Interviewer: What stands out at this site on the target, a bacterial catechol 2,3-dioxygenase-like enzyme of the lactoylglutathione lyase family?

Designer: An arginine, sharing a helix with a run of hydrophobic residues. All structures and binding effects here are computed, not measured.

Interviewer: The target sequence is: MLDHVSITVDDLDAAVRFYDAVLGELGHERVSSTGSAAGYGPRNSPDDDTHCYLSIVLGSPAPDDRHWAFRAGARADVVRFHALAMVNGGSDDGGVDERPEYHPGYFSAFVRDPSGNRLEAVHHRLCSG

The starting antibody Fv, numbered sequentially along each chain, is: VH: EVQLVESGGGLVQPGRSLRLSCTTSGFTLRSFVISWFRQAPGKGLEWVGFIDIKAAGGTAEYAAFVKGRFTISRDDSRSIAYLQMTSLKPEDTAVYYCSREVGIHGFLNYWGQGTLVTVSS VL: DILMTQTPLSLSVTPGQPASISCKSSQSLLDDDGYTLLYWYLQKPGQSPQLLIYEVSNRVSGVPERFSGSGSGTDFTLKIRRVEAEDVGVYYCMQHVKTPFTFGQGTKVEIK

Here is the predicted structure of the unmutated complex.
């Protein structure tokens, strides 16, 4: 569905610290960095177009209630995504909870990055524990 | 801004009870573990216990030295956590801190200013 | 219980000189998921504790680069490359791998 997403931040060094931590927890590494942008996750190419990647771009952010959601491989990854955000310049914005109104076992966390952009990490499977 | 404020400390006789409050603001309490610590005058830090988030079962754990005497609870709708202390001993004399933690991962990045409990005849 | 032993318990440092604090645990602090749950806190005079380093070596946002943590298994070190006046206080290591969560005895750092 999506080829890529661009998120605007007002302090690239703060953003790189934040996104390295929270996306690294979810298995996504920083693959590019310039004076004005950082890229996360594998890029598409003529030989491989199966990826969705994220660009962090220096600019004038206008954060609101719109958000981007990232898949987590386990409930523990959701909890750790939230924890790492809290110690790497982010803030809580709805927190870690089950949200059964979406479906049984919907487990997610909401945070804001250092520039105020809203993010979610979500795990969909029912908890076996 | 994130704040935790402990209250309810004071001078109390041995064997009596006291309830401490941890009033929180600037974050959604229900998403965080609340941990209690204490520090006797001139001494180091000791973990007292924690209460987990409701989504993880809302259970509490305690240090052995408070066995059966202390109870931690939370009221997420009012943004307050509590430490109920009973059968107080002179050894319980300390500054008591509450701290915010994400899950049970040791990220205790915000602490209250503490409240002094003195247990003395 | 996991015993945490800090050395030294007191350290007097000339400003601009390095400081090093050792923390040893009675058991490995490696959890089942491969994280080493060792934390460093600073309690400045008259203040509450503040988290400096999480999981051995990761600085919390806003902690100066002169602070670094290292170690593995049961042996850990906090280093301050160039001690400044604002660094005075008591440093604690803490394990969060199993309850009861335990602290070292503390290392008081002073400027001489």
């Amino acid at each position: 569905m999506l080829d890529h997403v661009s998120i605007t931040v007002d302090d690239l060094d703060a953003a790189v610290r934040f996104y390295d931590a929270v996306l690294g927890e979810l298995g996504h590494e920083r693959v590019s960095s310039t004076g004005s942008a950082a890229g996360y996750g594998p890029r598409n190419s003529p030989d491989d177009d199966t990826h969705c990647y994220l660009s962090i771009v220096l600019g004038s952010p206008a954060p609101d209630d719109r958000h981007w959601a990232f898949r987590a491989g386990a409930r523990a990854d959701v909890v750790r995504f939230h924890a790492l955000a809290m110690v790497n310049g982010g803030s809580d914005d709805g927190g870690v909870d089950e949200r059964p109104e979406y479906h049984p076992g919907y487990f997610s966390a909401f945070v804001r990055d250092p520039s105020g952009n809203r993010l979610e990490a979500v795990h969909h499977r029912l908890c076996s524990g | 801004e994130v704040q935790l404020v402990e209250s309810g400390g004071g001078l109390v006789q041995p064997g009596r009870s006291l309830r401490l409050s941890c009033t929180t603001s600037g974050f959604t309490l229900r998403s965080f573990v609340i941990s209690w610590f204490r520090q006797a005058p001139g001494k180091g830090l000791e973990w007292v216990g924690f209460i987990d988030i409701k989504a993880a079962g809302g259970t509490a754990e305690y240090a052995a030295f408070v066995k059966g005497r202390f109870t931690i609870s939370r009221d997420d709708s009012r943004s307050i956590a509590y430490l109920q202390m009973t059968s107080l001993k002179p050894e319980d004399t300390a500054v008591y801190y509450c701290s915010r933690e994400v899950g049970i991962h040791g990220f205790l990045n915000y602490w209250g200013q503490g409240t002094l409990v003195t247990v003395s005849s | 219980d996991i015993l945490m032993t800090q050395t030294p318990l007191s350290l007097s440092v000339t400003p601009g000189q390095p400081a090093s604090i050792s923390c040893k645990s009675s058991q490995s602090l490696l959890d089942d998921d491969g994280y080493t749950l060792l934390y460093w806190y600073l309690q400045k005079p008259g203040q509450s504790p503040q988290l400096l380093i999480y999981e051995v070596s990761n600085r919390v946002s806003g902690v100066p680069e002169r602070f670094s943590g290292s170690g593995s298994g049961t042996d850990f070190t906090l280093k301050i490359r160039r001690v400044e006046a604002e660094d005075v206080g008591v440093y604690y290591c803490m394990q969060h791998v199993k309850t009861p969560f335990t602290f070292g005895q503390g290392t008081k750092v002073e400027i001489k």

What happens with VH phenylalanine 32 to tyrosine, VL tyrosine 35 to histidine and VL tyrosine 54 to leucine?

Designer: VH Phe32 rests on target His82, Met86 and Asp92. VL Tyr35 hydrogen-bonds to Glu25 and that arginine, Arg80, while VL Tyr54 covers Leu84 and Val87 and hydrogen-bonds to Asn88. The combination is predicted to weaken binding. No reliable pose emerges; losing the tyrosine hydroxyls may matter, but the substitutions cannot be separated.

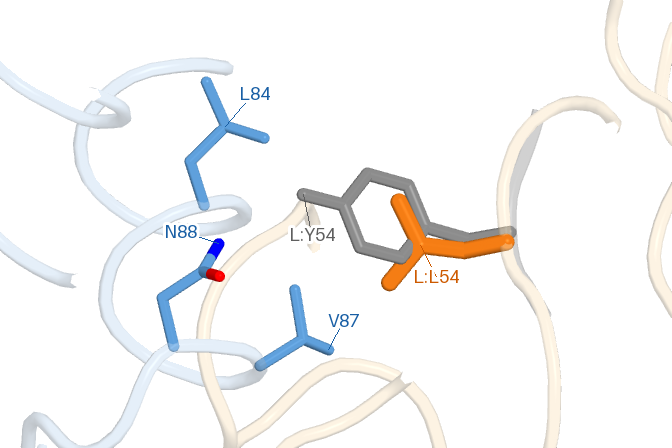
VL tyrosine 54 to leucine, overlaid on the earlier pose near Leu84, Val87 and Asn88, with the old side chain gray, the new orange and the target blue. In every panel, a dashed line is a polar contact in that particular model; the text goes by what most predictions agree on, which may be fewer bonds.

Interviewer: And VH valine 102 to asparagine?

Designer: The valine sits against target His82, Ala83 and Met86. The variant underperforms in silico. Its placement is uncertain, but a polar amide probably suits this greasy patch poorly.

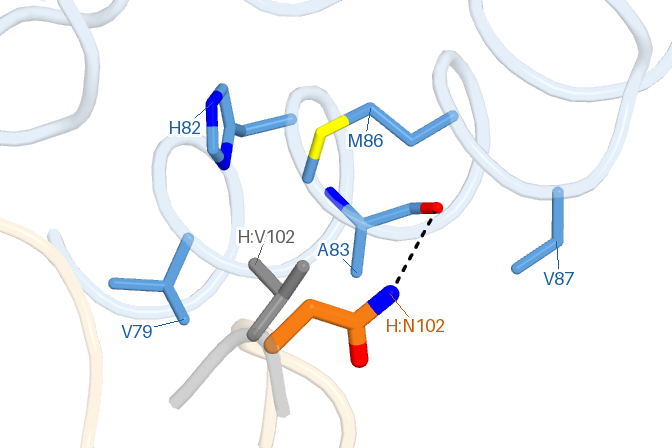
VH valine 102 to asparagine, near target His82, Ala83 and Met86.

Interviewer: What about VH serine 31 to lysine?

Designer: The serine touches target Gly95 and hydrogen-bonds to the Val96 backbone. Lysine is expected to reduce affinity, so the starting design stays. Without a dependable pose, I can only suggest that a flexible, charged chain fits this loop badly.

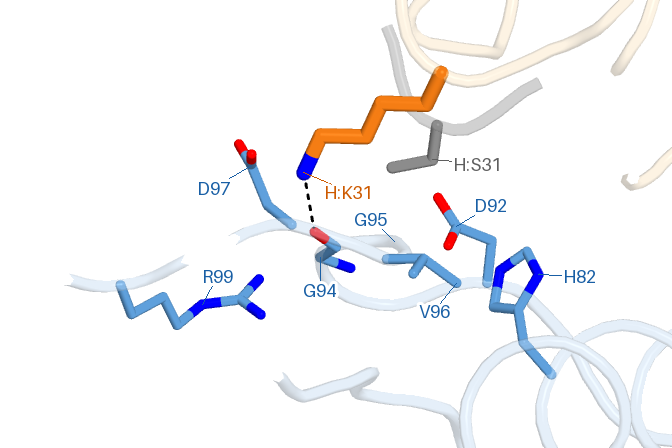
VH serine 31 to lysine, beside target Gly95, Val96 and Asp97.

Interviewer: VL serine 61 to tyrosine?

Designer: This serine touches target Asn88 and makes a backbone-to-backbone hydrogen bond with Val87. Tyrosine is predicted to stabilize the complex and is carried forward. It keeps those contacts and also reaches Arg17 and Gly89, so the ring probably adds useful buried surface.

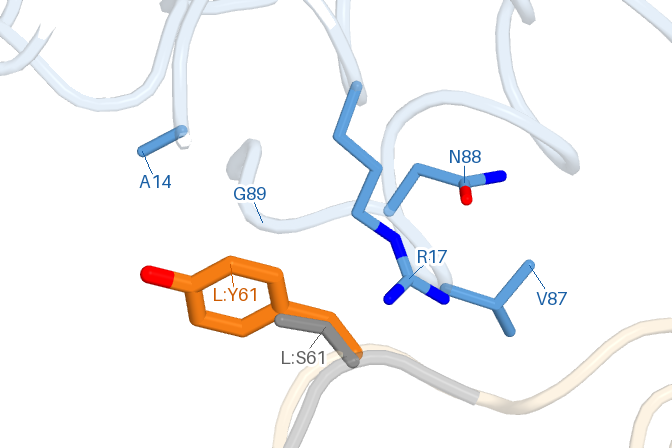
VL serine 61 to tyrosine, with target Arg17, Val87, Asn88 and Gly89.

Interviewer: How about VH isoleucine 104 to methionine, VH phenylalanine 107 to glutamate and VL arginine 59 to aspartate?

Designer: VH Ile104 has no consistent contact, VH Phe107 covers target Ala83, Leu84 and Val87, and VL Arg59 hydrogen-bonds through its backbone to Arg17. This step badly underperforms the best design so far in silico and yields no trustworthy pose. Putting a charge on the hydrophobic helix face is my main suspect, though it is not isolated.

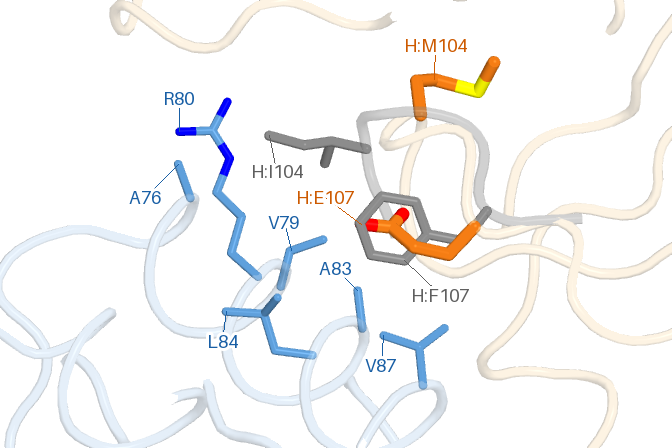
VH phenylalanine 107 to glutamate and isoleucine 104 to methionine, near target Val79, Ala83, Leu84 and Val87.

Interviewer: Take VH glycine 103 to arginine with VL tyrosine 61 to histidine.

Designer: The glycine grazes target Val79 and Ala83; the tyrosine lies on Arg17, Asn88 and Gly89. The pair is expected to reduce affinity and is dropped. The new arginine only brushes Val79, and the new histidine misses Arg17. That loss may contribute, although VH His105 gains contact with Arg80.

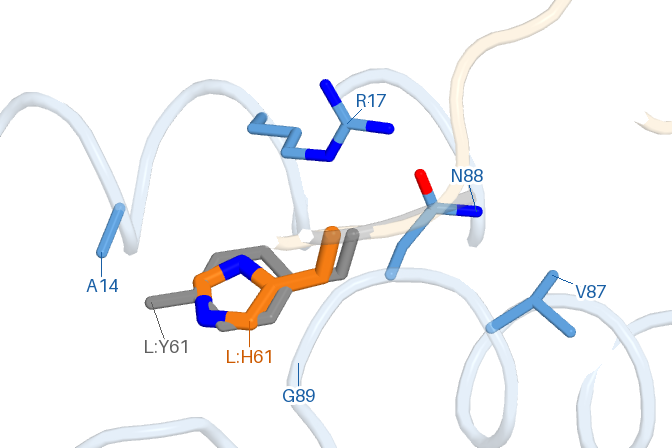
VL tyrosine 61 to histidine, with target Arg17, Asn88 and Gly89.

Interviewer: What does VL glutamate 55 to isoleucine do?

Designer: The glutamate forms a salt bridge with target Arg80. Replacing it is predicted to destabilize the complex severely. No convincing pose remains, probably because isoleucine cannot balance the arginine's charge.

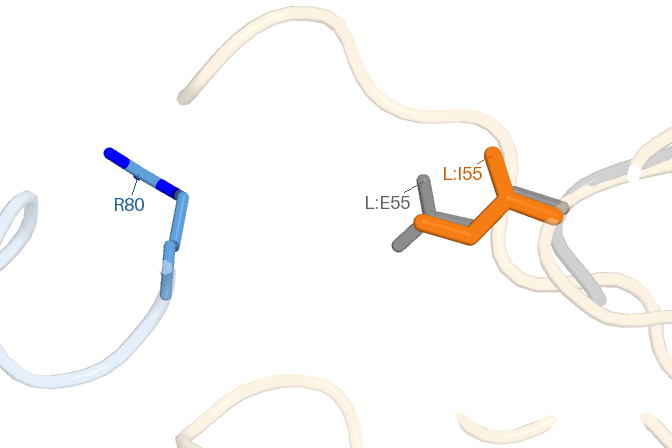
VL glutamate 55 to isoleucine, opposite target Arg80.

Interviewer: And VH serine 31 to tyrosine with VH asparagine 109 to aspartate?

Designer: In the best design so far, the serine touches target Gly95 and the asparagine skims Met86 and Val87. Together the substitutions are expected to enhance affinity, and both stay. VH Tyr31 lies along Gly94, Gly95 and Asp97 and hydrogen-bonds to the Gly94 backbone, while VH Asp109 hardly meets Met86. Glycines leave backbone exposed for a flat ring, which may explain the gain, though neither substitution appears alone.

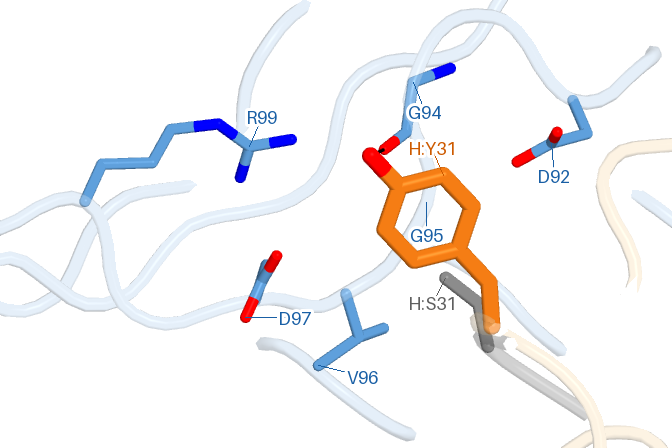
VH serine 31 to tyrosine, along target Gly94, Gly95 and Asp97.

Interviewer: Suppose VL tyrosine 54 goes to arginine and VL tyrosine 61 to glutamine.

Designer: The former covers target Leu84 and Val87 and bonds to Asn88; the latter spans Arg17, Asn88 and Gly89. Binding is predicted to weaken sharply. The pose is unresolved, but removing both rings plausibly strips the packing from this end of the helix.

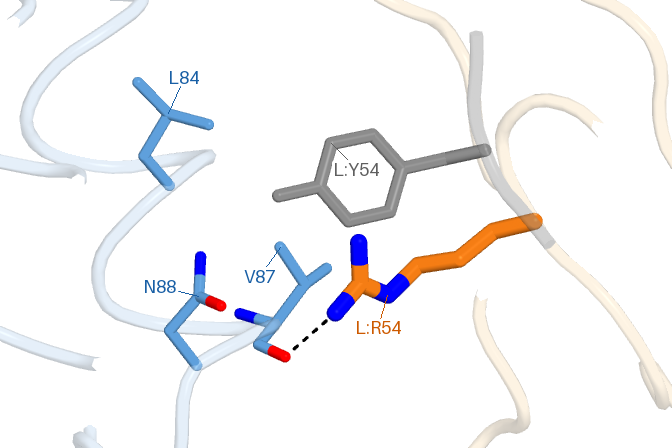
VL tyrosine 54 to arginine, near target Leu84, Val87 and Asn88.

Interviewer: VH aspartate 109 to tyrosine?

Designer: The aspartate makes only glancing contact with target Met86. Tyrosine underperforms by a wide margin in silico, so aspartate stays. There is no credible pose, and the contacts don't explain the loss; the ring may simply lack room.

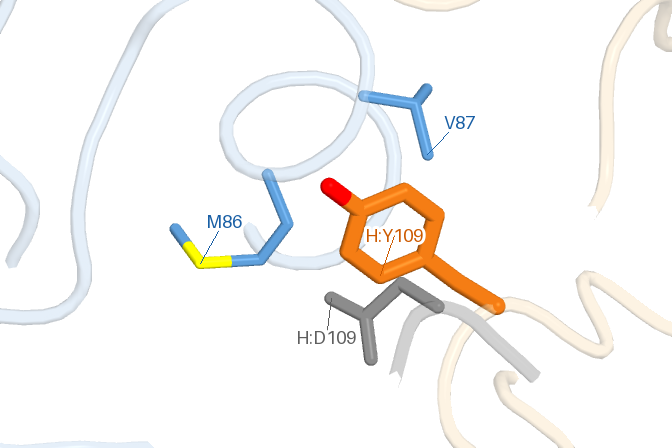
VH aspartate 109 to tyrosine, near target Met86 and Val87.

Interviewer: What about VH alanine 55 to leucine?

Designer: The alanine just reaches target Asp97. Leucine is predicted to strengthen binding and is kept. It nestles against Val96, Asp97 and the target's own Phe107. The added hydrophobic contact seems to outweigh losing the hydrogen bond between VH Tyr31 and Gly94.

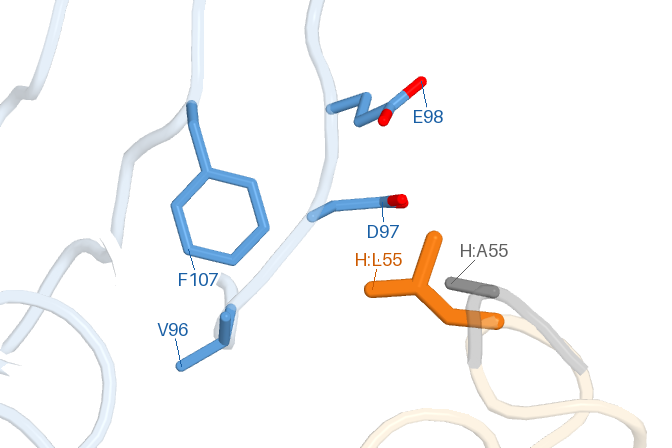
VH alanine 55 to leucine, with target Val96, Asp97, Glu98 and Phe107.

Interviewer: Consider VH arginine 30 to lysine, VH isoleucine 104 to aspartate and VL aspartate 31 to asparagine.

Designer: The arginine makes a salt bridge with target Asp97, the isoleucine now brushes Val79, and the VL aspartate has no regular partner. The variant outperforms in silico, and all three carry forward. VH Lys30 keeps the bridge, VH Asp104 rests on Val79, and VL Asn31 stays clear. Target Arg80 loses its packing with VH His105 and its hydrogen bond to VL Tyr35, so the contacts offer no clear explanation.

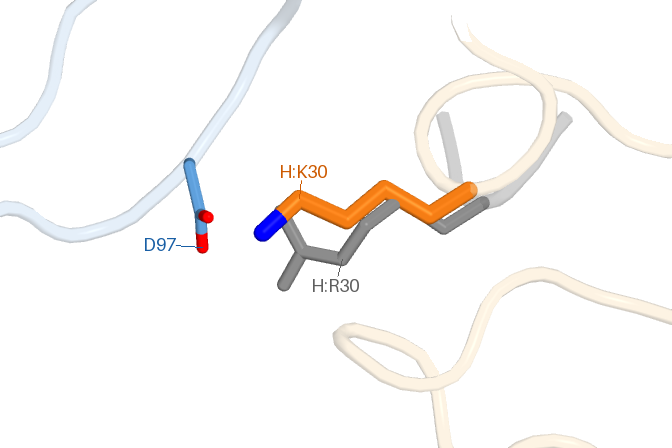
VH arginine 30 to lysine, opposite target Asp97.

Interviewer: And VH aspartate 104 to glycine, VH aspartate 109 to glutamate and VL tyrosine 61 to histidine?

Designer: VH Asp104 leans on target Val79, VH Asp109 skims Met86 and Val87, and VL Tyr61 covers Arg17, Asn88 and Gly89. A large reduction in affinity is expected, so none is kept. Glycine loses Val79, glutamate remains peripheral, histidine again misses Arg17, and VH Leu55 leaves Asp97. These losses apparently outweigh renewed Arg80 contacts from VH His105 and VL Tyr35.

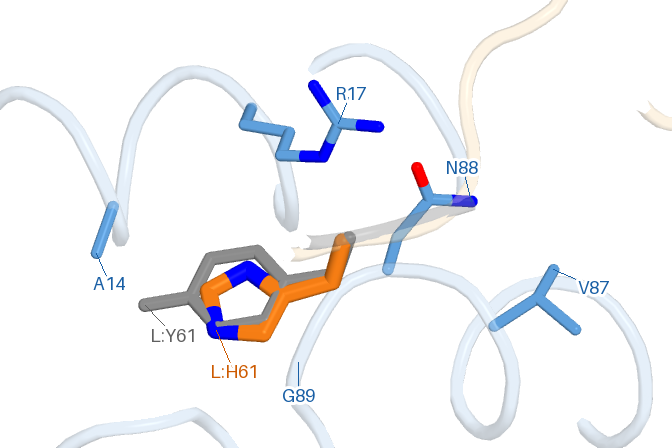
VL tyrosine 61 to histidine, beside target Arg17, Val87, Asn88 and Gly89.

Interviewer: How about VH aspartate 104 to serine, VL tyrosine 35 to lysine and VL tyrosine 61 to arginine?

Designer: Those aspartate and Tyr61 contacts are as before, and VL Tyr35 hydrogen-bonds to target Glu25 while lying against Arg80. The step is predicted to destabilize the complex greatly. Serine loses Val79, and VL Arg61 bonds to the Met86 backbone but misses Arg17. VL Lys35 forms a salt bridge with Glu25 yet brings positive charge close to Arg80, which loses a hydrogen bond to VH His105. Repulsion and lost packing could both contribute.

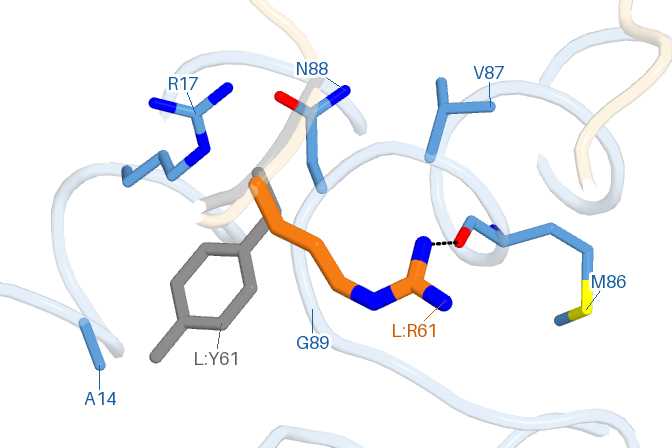
VL tyrosine 61 to arginine, with target Arg17, Met86, Val87 and Asn88.

Interviewer: Which design comes out best overall?

Designer: The one with VH Lys30, Tyr31, Leu55, Asp104 and Asp109, plus VL Asn31 and Tyr61. It far outperforms the start in silico, with a confidently modelled interface.

Its sequence is: VH: EVQLVESGGGLVQPGRSLRLSCTTSGFTLKYFVISWFRQAPGKGLEWVGFIDIKLAGGTAEYAAFVKGRFTISRDDSRSIAYLQMTSLKPEDTAVYYCSREVGDHGFLDYWGQGTLVTVSS VL: DILMTQTPLSLSVTPGQPASISCKSSQSLLNDDGYTLLYWYLQKPGQSPQLLIYEVSNRVYGVPERFSGSGSGTDFTLKIRRVEAEDVGVYYCMQHVKTPFTFGQGTKVEIK

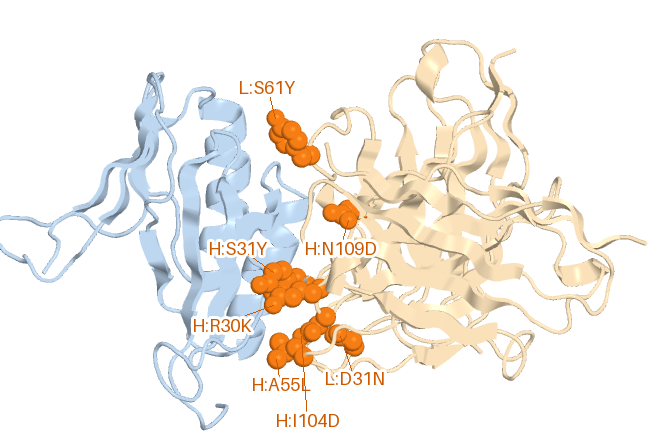
The whole final complex, with the target pale blue, the binder pale orange and side chains that differ from the start as orange spheres.

Interviewer: So what does this target want from a binder?

Designer: The predictions favor an acid at VL 55 facing Arg80, with VL Tyr35 and VH His105 alongside. Along the helix from His82 to Val87, they favor hydrophobic cover from VH Phe32, Val102 and Phe107 and VL Tyr54. At the edges, they favor tyrosine at VL 61 reaching Arg17, leucine at VH 55 against Val96, and a positive charge at VH 30 for Asp97. Tyrosine at VH 31 over the glycines and aspartate at VH 104 by Val79 also fit, though both arrive with other substitutions.

They disfavor removing Arg80's acidic partner, asparagine at VH 102, lysine at VH 31 and tyrosine at VH 109. Less certainly, they argue against charges on the hydrophobic helix face, lysine beside Arg80 and giving up the VL tyrosine rings.